Nanobody design against a Spartinivicinus DUF2845 protein

The target is a DUF2845 domain-containing protein from Spartinivicinus. Its site combines a hydrophobic helix near the N terminus with neighbouring strands, loops and a second helix that carry several charged side chains.

Target sequence: MSAAGSKIIFIVMILFSIESYAMRCGSKLVLEGYSKSKVLKLCGKPQSKHTYSEKIIEKQENGTRKVFHTEKEVWLYKGVGGRKPREVIFDGDKVNAIKVAN

Starting nanobody: QVQLVESGGGLVQAGDSLRLSCAASGRTDDLAIMGWFRQAPGKERERVASIYLVTGRTDYADSVKGRFTISRDNAKRTLYLQMNTLKPEDTAVYYCAALSEDRRLYWGQGTQVTVSS

The two are predicted to dock like this:
């Protein structure tokens, strides 16, 4: 039958090699590609939100460089039960990446 | 509940190809990841390939990269593993697995793949 929640979560995440790419919200998992509304439904409100500008440098065929800026929205979720905080990075409405904060 | 049933296993020669199928039934709407695992006699079960159901991103064990391809048909709720250039080392029972958003893990009964030299 099922074991305690932490042990089950640990085994599952190791088996699928998703420890660095997923966020746990209670009994739920949040993964790449999820919408903002789905993340809110599964995890509730983040502790904070911020945006940052990402500098992109494209080398052109003629050897010159073009510089572009793109903005990413980031939601911070503090961990529960000793888990490290997670940053959920959105590209538009969709989870682009999930990173351990700090 | 989710039920997973594998098929397509058998005995083949080294260098041959096989395609495994995994039919999923039941409450499949909130599955998040599916994958193929294998277990050879005396060894622990290991991940072979996985696919994220929302994005379609795939991931492979190093030992099968370039030889195996995971895919699925959403309409038929079927997961596939195309296994090319099979080696005796690929001999194992192959299991389909699915992980739900609720972190429930489901396994099929397994299908035997035997690759003779």
């Amino acid at each position: 039958m099922s074991a305690a929640g932490s042990k089950i979560i640990f085994i599952v995440m190791i088996l699928f090699s998703i420890e660095s790419y997923a966020m746990r919200c209670g009994s739920k998992l949040v993964l790449e590609g999820y919408s903002k509304s789905k993340v809110l439904k599964l995890c509730g409100k983040p502790q904070s939100k911020h945006t940052y500008s990402e500098k992109i440098i494209e080398k052109q065929e003629n050897g010159t460089r073009k510089v572009f800026h793109t903005e990413k929205e980031v939601w911070l979720y503090k961990g529960v039960g000793g888990r490290k905080p997670r940053e959920v990075i959105f590209d538009g409405d969709k989870v682009n990446a999930i990173k351990v904060a700090n | 509940q989710v039920q997973l049933v594998e098929s397509g296993g058998g005995l083949v020669q080294a260098g041959d190809s096989l395609r495994l199928s995994c039919a999923a039934s039941g409450r499949t709407d909130d599955l998040a990841i599916m994958g193929w695992f294998r277990q050879a006699p005396g060894k622990e079960r290991e991940r072979v390939a996985s696919i994220y159901l929302v994005t379609g991103r795939t991931d492979y064990a190093d030992s099968v990269k370039g030889r195996f391809t995971i895919s699925r048909d959403n309409a038929k709720r079927t997961l596939y593993l195309q296994m090319n250039t099979l080696k005796p080392e690929d001999t194992a029972v192959y299991y389909c697995a699915a992980l739900s958003e609720d972190r429930r893990l489901y396994w099929g009964q397994g299908t035997q793949v035997t690759v003779s030299s």

Residues are numbered sequentially along each chain, not by an antibody scheme, and belong to the binder unless assigned to the target. All structures and effects of replacements are inferred from computed predictions, not measured.

In simulations of the complex, the Tyr52→Arg, Leu105→Val mutant is predicted to bind more favorably than the starting design. In CDR2, Tyr52 lies against target Leu31 and Glu32, whereas arginine meets target Tyr21 and forms a salt bridge to target Glu32. In CDR3, the smaller Val105 keeps target Val12 but loses target Phe16. Neither replacement can be credited alone, and both enter the running best.

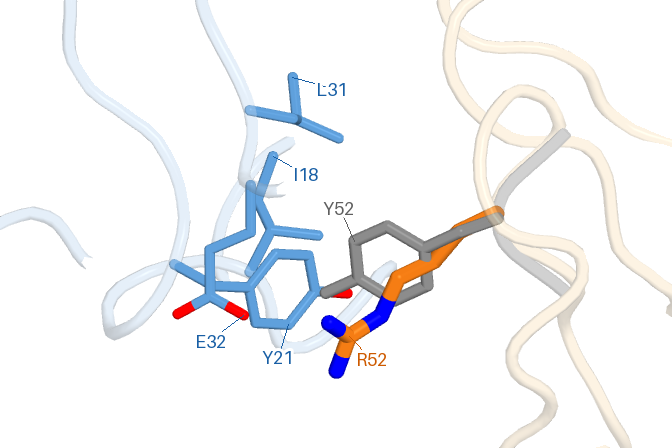
Tyr52→Arg near target Tyr21, Leu31 and Glu32, with the old side chain gray, the new one orange and target residues blue. In every panel, a dashed line is a polar contact in that particular model; the text follows the consensus of the predictions, so the two can differ.

Arg52→Phe makes little difference to predicted complex formation. The salt bridge goes, but the ring rests on target Ile18 and Glu32, and Thr55 gains a hydrogen bond to that glutamate. These contacts may offset the loss. Arginine stays.

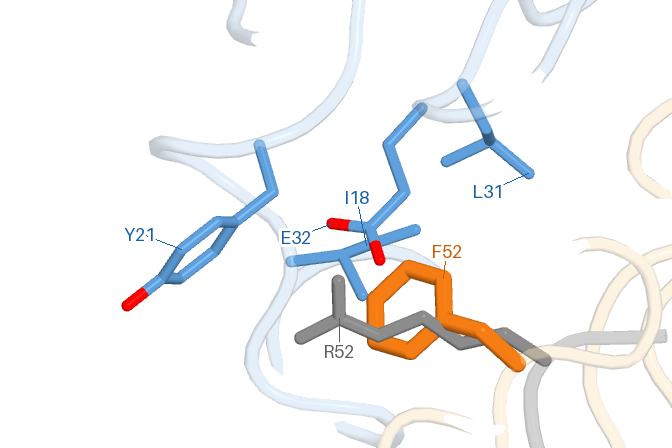
Arg52→Phe near target Ile18, Tyr21 and Glu32.

In the mutant Asp59→Glu, Glu101→Phe, predicted binding is greatly diminished. Asp59 in CDR2 only grazes target Tyr21. Glu101 in CDR3, however, pairs backbones with target Leu29, hydrogen-bonds to target Tyr34 and forms a salt bridge with target Lys38. The mutant cannot be placed reliably, so its contacts are unknown, and it is dropped.

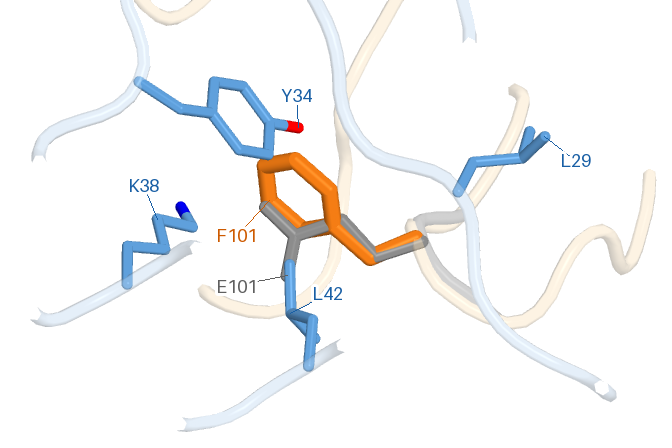
Glu101→Phe laid onto the earlier pose, with target Leu29, Tyr34, Lys38 and Leu42.

Following Glu101→Phe alone, the nanobody is predicted to bind more weakly. The ring lies against target Tyr34, with a backbone hydrogen bond to that residue, but the links to target Leu29 and Lys38 vanish. Aromatic packing seems a poor substitute for them. The loss is smaller than the double mutant's, suggesting that Glu59 adds a cost there.

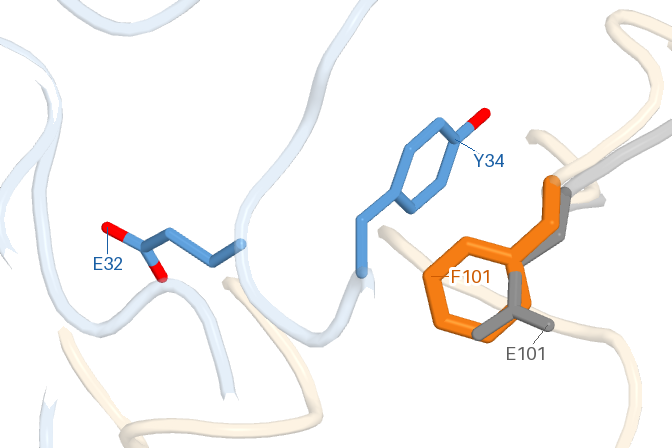
Glu101→Phe near target Glu32 and Tyr34, with the old binder laid onto the new pose.

In simulations, the Glu101→Trp mutant is predicted to bind far less favorably than the running best. No dependable arrangement of the complex emerges. The bulky, neutral indole presumably cannot replace a carboxylate held between target Tyr34 and Lys38, and glutamate stays.

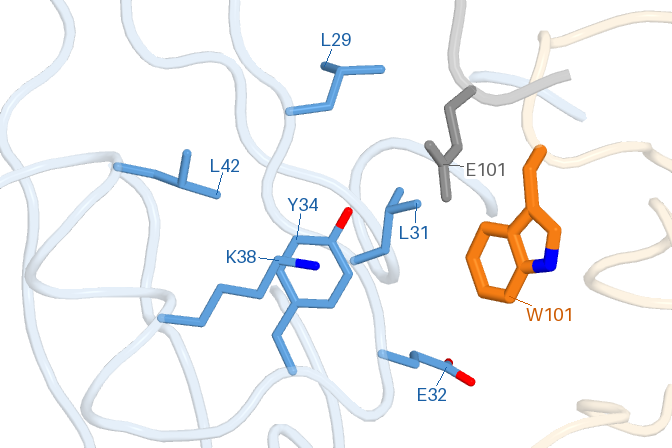
Glu101→Trp with target Leu29, Tyr34 and Lys38.

For Arg52→His with Ser100→Asp, the predicted consequence is a loss of binding. Histidine touches target Tyr21 and Leu31 and trades the salt bridge for a hydrogen bond to the backbone of target Glu32. Position 100 in CDR3 only brushes target Leu29 either way. Since phenylalanine at 52 manages without the salt bridge, the new aspartate may contribute, but the two effects cannot be separated.

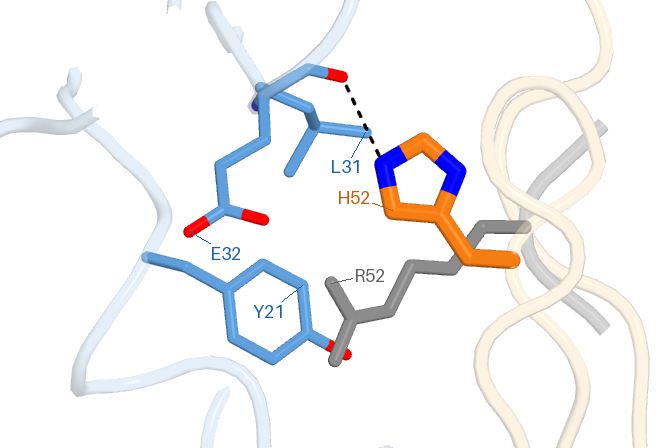
Arg52→His near target Tyr21, Leu31 and Glu32.

In the mutant Arg103→Phe, predicted binding is enhanced. This CDR3 arginine hydrogen-bonds to the backbone of target Gly26 and Ser27, but puts its positive charge near target Arg24. Phenylalanine gives up those bonds, keeps the packing against target Ile9, Arg24, Ser27, Lys28 and Leu29, and adds target Met13. Less repulsion and more hydrophobic contact probably explain the gain. Phe103 joins the running best.

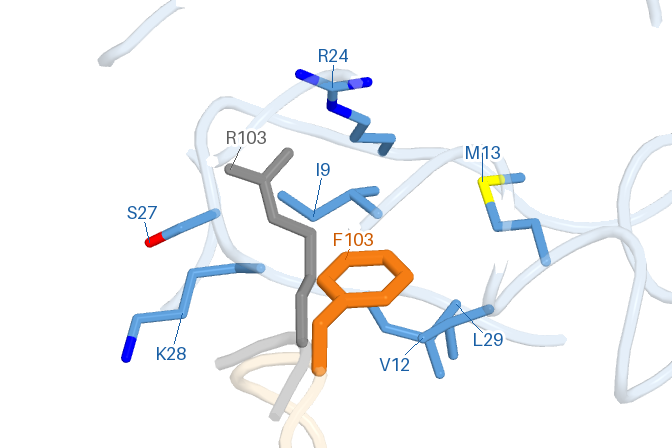
Arg103→Phe among target Ile9, Met13, Arg24 and Leu29.

Following Leu99→Met, the nanobody is expected to bind more weakly. Leucine in CDR3 spans the target's helix, at Val12 and Phe16, and its strand, at Leu29. Methionine keeps only the helix contacts, while Ile33 in CDR1 loses target Ile18 and Leu31. Leucine's branched tip may fill this junction better than a flexible, unbranched chain.

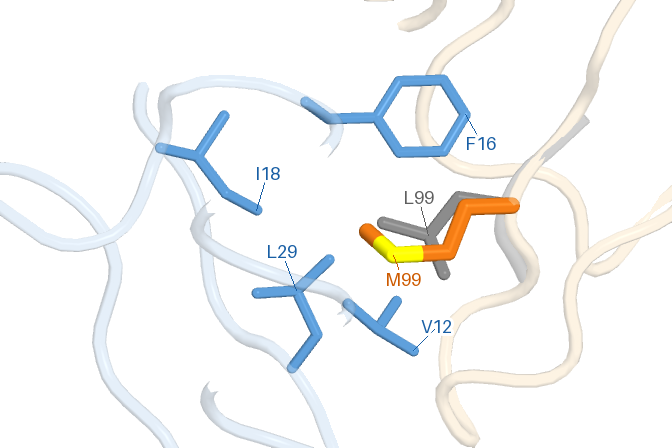
Leu99→Met among target Val12, Phe16, Ile18 and Leu29.

In simulations, the Ala32→Ile, Leu99→Met mutant is predicted to bind far less favorably than the running best. Ala32 in CDR1 barely reaches the target, whereas isoleucine presses on target Leu31. The contacts lost with Met99 alone are again missing, and Val54 also leaves target Tyr34. The deeper loss suggests that bulk at 32 disturbs its neighbours.

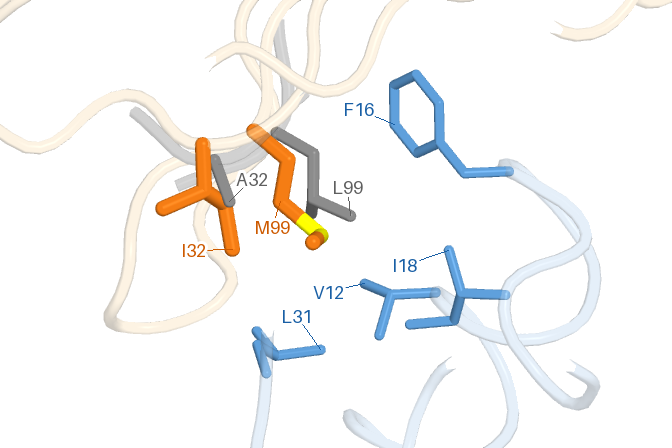
Ala32→Ile and Leu99→Met near target Val12, Phe16 and Leu31, with the old binder laid onto the new pose.

Asp102→Asn has no clear consequence for predicted complex formation. Both residues sit in CDR3 at the fringe of target Ser27 and Lys28, so the negative charge appears dispensable here. The running best keeps aspartate.

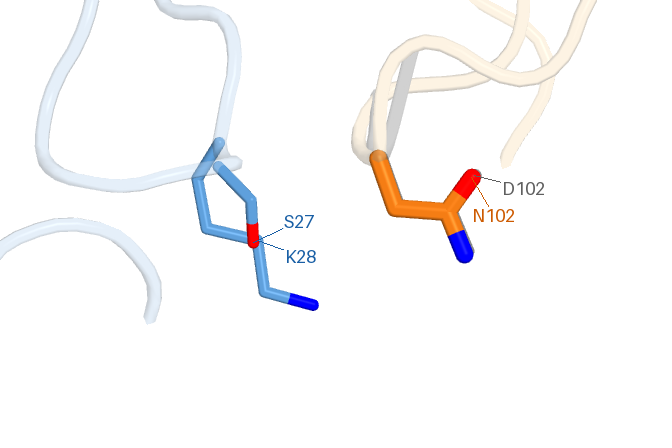
Asp102→Asn beside target Ser27 and Lys28.

In the mutant Asp102→Pro, predicted binding is sharply diminished. Proline makes no lasting target contact, and the disruption spreads: Leu99 loses target Leu29, Ile33 loses target Leu31 and Val54 loses target Tyr34. Because asparagine is tolerated, proline's restricted backbone is a likelier cause than the missing charge.

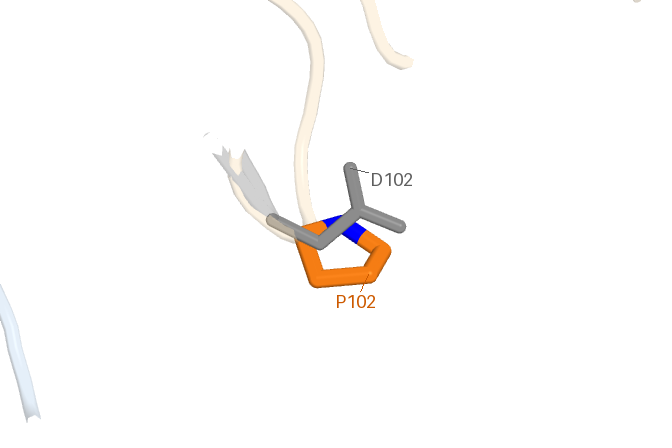
Asp102→Pro, with the old binder laid onto the new pose and no target residue near enough to draw.

Following Val54→Met and Leu99→Ile, modelled binding is weaker. Methionine in CDR2 covers target Gly33 and Tyr34, as valine does. Isoleucine at 99 keeps target Val12 and Phe16 but misses target Leu29, echoing Met99. Branching nearer the backbone may suit this junction poorly, although neither replacement is tested alone.

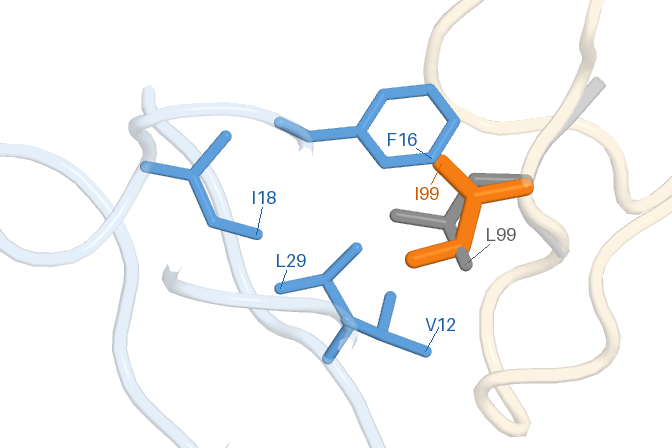
Leu99→Ile among target Val12, Phe16, Ile18 and Leu29.

From simulations, the Arg52→Lys mutant is expected to bind about as favorably as the running best. Lysine rests on target Leu31, giving up arginine's hydrogen bond to target Tyr21 and salt bridge to target Glu32. Position 52 again seems able to use alternative contacts. Arginine is retained.

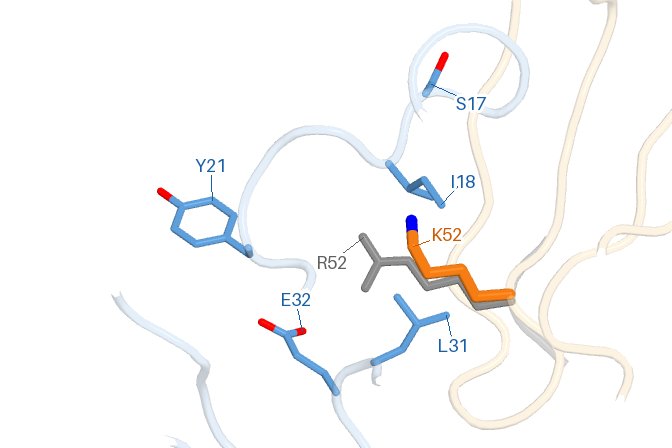
Arg52→Lys near target Tyr21, Leu31 and Glu32.

For Val54→Tyr, the predicted effect on complex formation is about neutral. Tyrosine still covers target Gly33 and Tyr34 and adds a hydrogen bond to target Lys38, but Glu101 loses its hydrogen bond to target Tyr34. One may cancel the other, and valine stays.

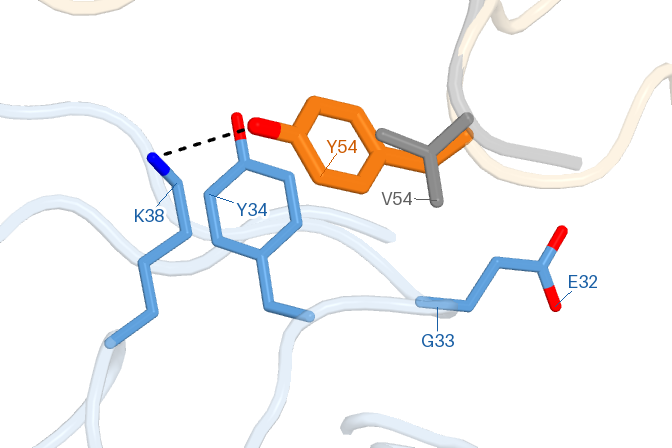
Val54→Tyr near target Gly33, Tyr34 and Lys38.

In the mutant Val54→Thr, Glu101→Tyr, predicted binding is diminished. The nanobody shifts on the target, and Thr54 meets target Glu32 and Gly33 without reaching target Tyr34. Tyr101 lies against target Leu31 and Tyr34 and bonds to the backbone of target Glu32, but lacks the links to target Leu29 and Lys38. This fits the other aromatic replacements at 101, though threonine may share responsibility.

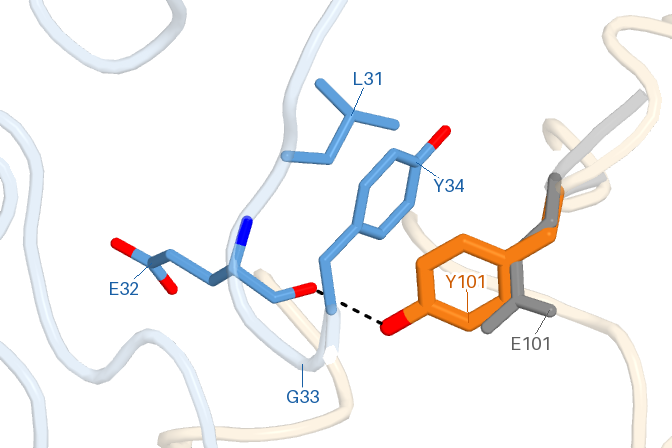
Glu101→Tyr near target Leu31, Glu32 and Tyr34, with the old binder laid onto the new pose.

Following Phe103→Tyr, the nanobody is predicted to bind more weakly. Both rings touch the same target residues, so the contacts do not explain the result. One possibility is that the hydroxyl is costly to bury near target Ile9 and Met13.

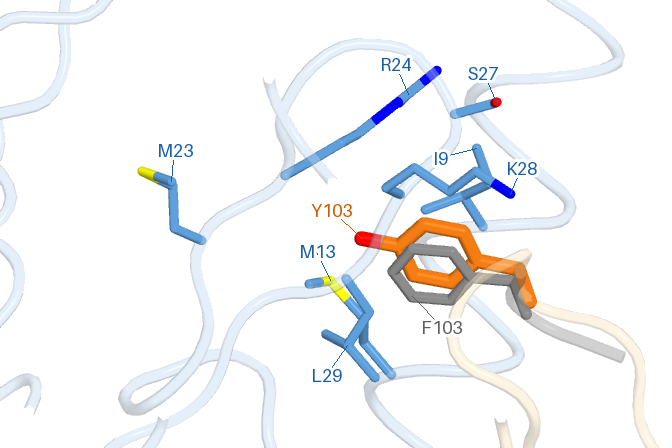
Phe103→Tyr among target Ile9, Met13, Met23, Arg24 and Leu29.

In simulations, the Thr55→Ile mutant is predicted to bind more favorably than the running best. Threonine in CDR2 only skims target Glu32 and Gly33, whereas isoleucine settles against the glutamate. The larger nonpolar side chain may cover its methylene groups, since even a charged residue offers some hydrophobic surface. Ile55 is carried forward.

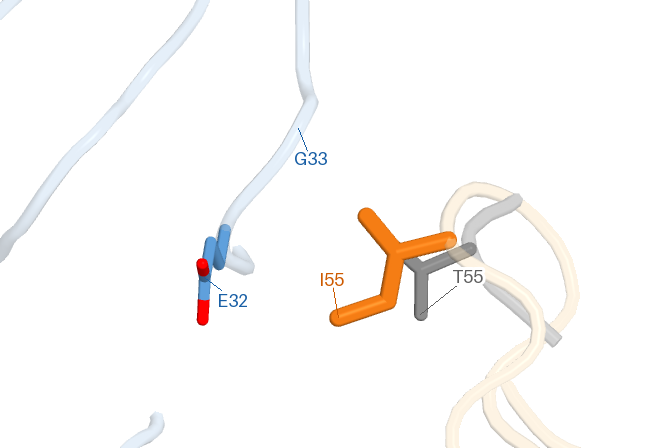
Thr55→Ile beside target Glu32 and Gly33.

For Ala32→Leu, the predicted consequence is a large loss of binding. Leucine reaches target Leu31 and Tyr34, which alanine hardly touches, but Val54 loses target Tyr34, and both Leu99 and the Glu101 backbone part from target Leu29. As with isoleucine, the extra bulk probably wedges the surfaces apart.

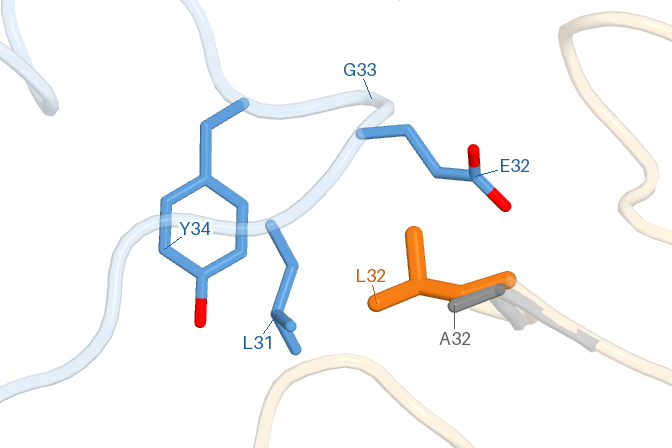
Ala32→Leu near target Leu31 and Tyr34, with the old binder laid onto the new pose.

The best design overall carries Tyr52→Arg, Thr55→Ile, Arg103→Phe and Leu105→Val. Its interface is modelled with confidence, and it is predicted to bind far better than the starting nanobody.

Final sequence: QVQLVESGGGLVQAGDSLRLSCAASGRTDDLAIMGWFRQAPGKERERVASIRLVIGRTDYADSVKGRFTISRDNAKRTLYLQMNTLKPEDTAVYYCAALSEDFRVYWGQGTQVTVSS

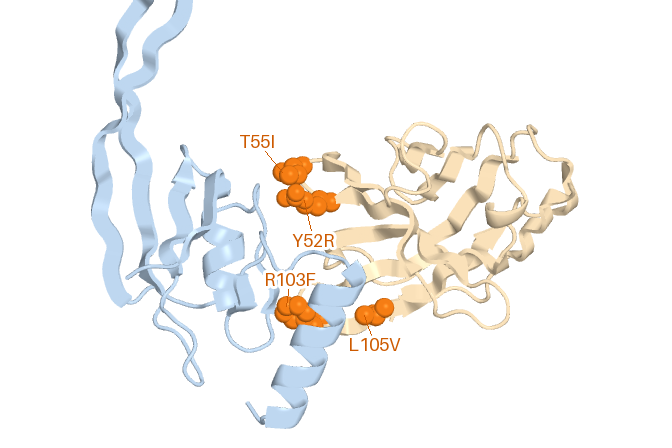
The final complex, with the target pale blue, the binder pale orange and side chains that differ from the start as orange spheres.

The predictions favor a binder that covers the target's hydrophobic helix while holding the adjacent strand and loop. Ile33, Phe37, Arg47, Ala97, Leu99 and Val105 surround target Phe16. In CDR3, the preferences are leucine at 99 to span helix and strand, glutamate at 101 to engage target Leu29, Tyr34 and Lys38, and a nonpolar phenyl ring at 103. In CDR2, isoleucine is favored over threonine at 55, while 52 accepts arginine, lysine or phenylalanine and 54 accepts valine or tyrosine.

The predictions disfavor bulky side chains at 32, methionine and possibly isoleucine at 99, aromatics at 101, proline at 102, and a positive charge or ring hydroxyl at 103. New contacts do not appear to make up for a loosened hold on target Leu29.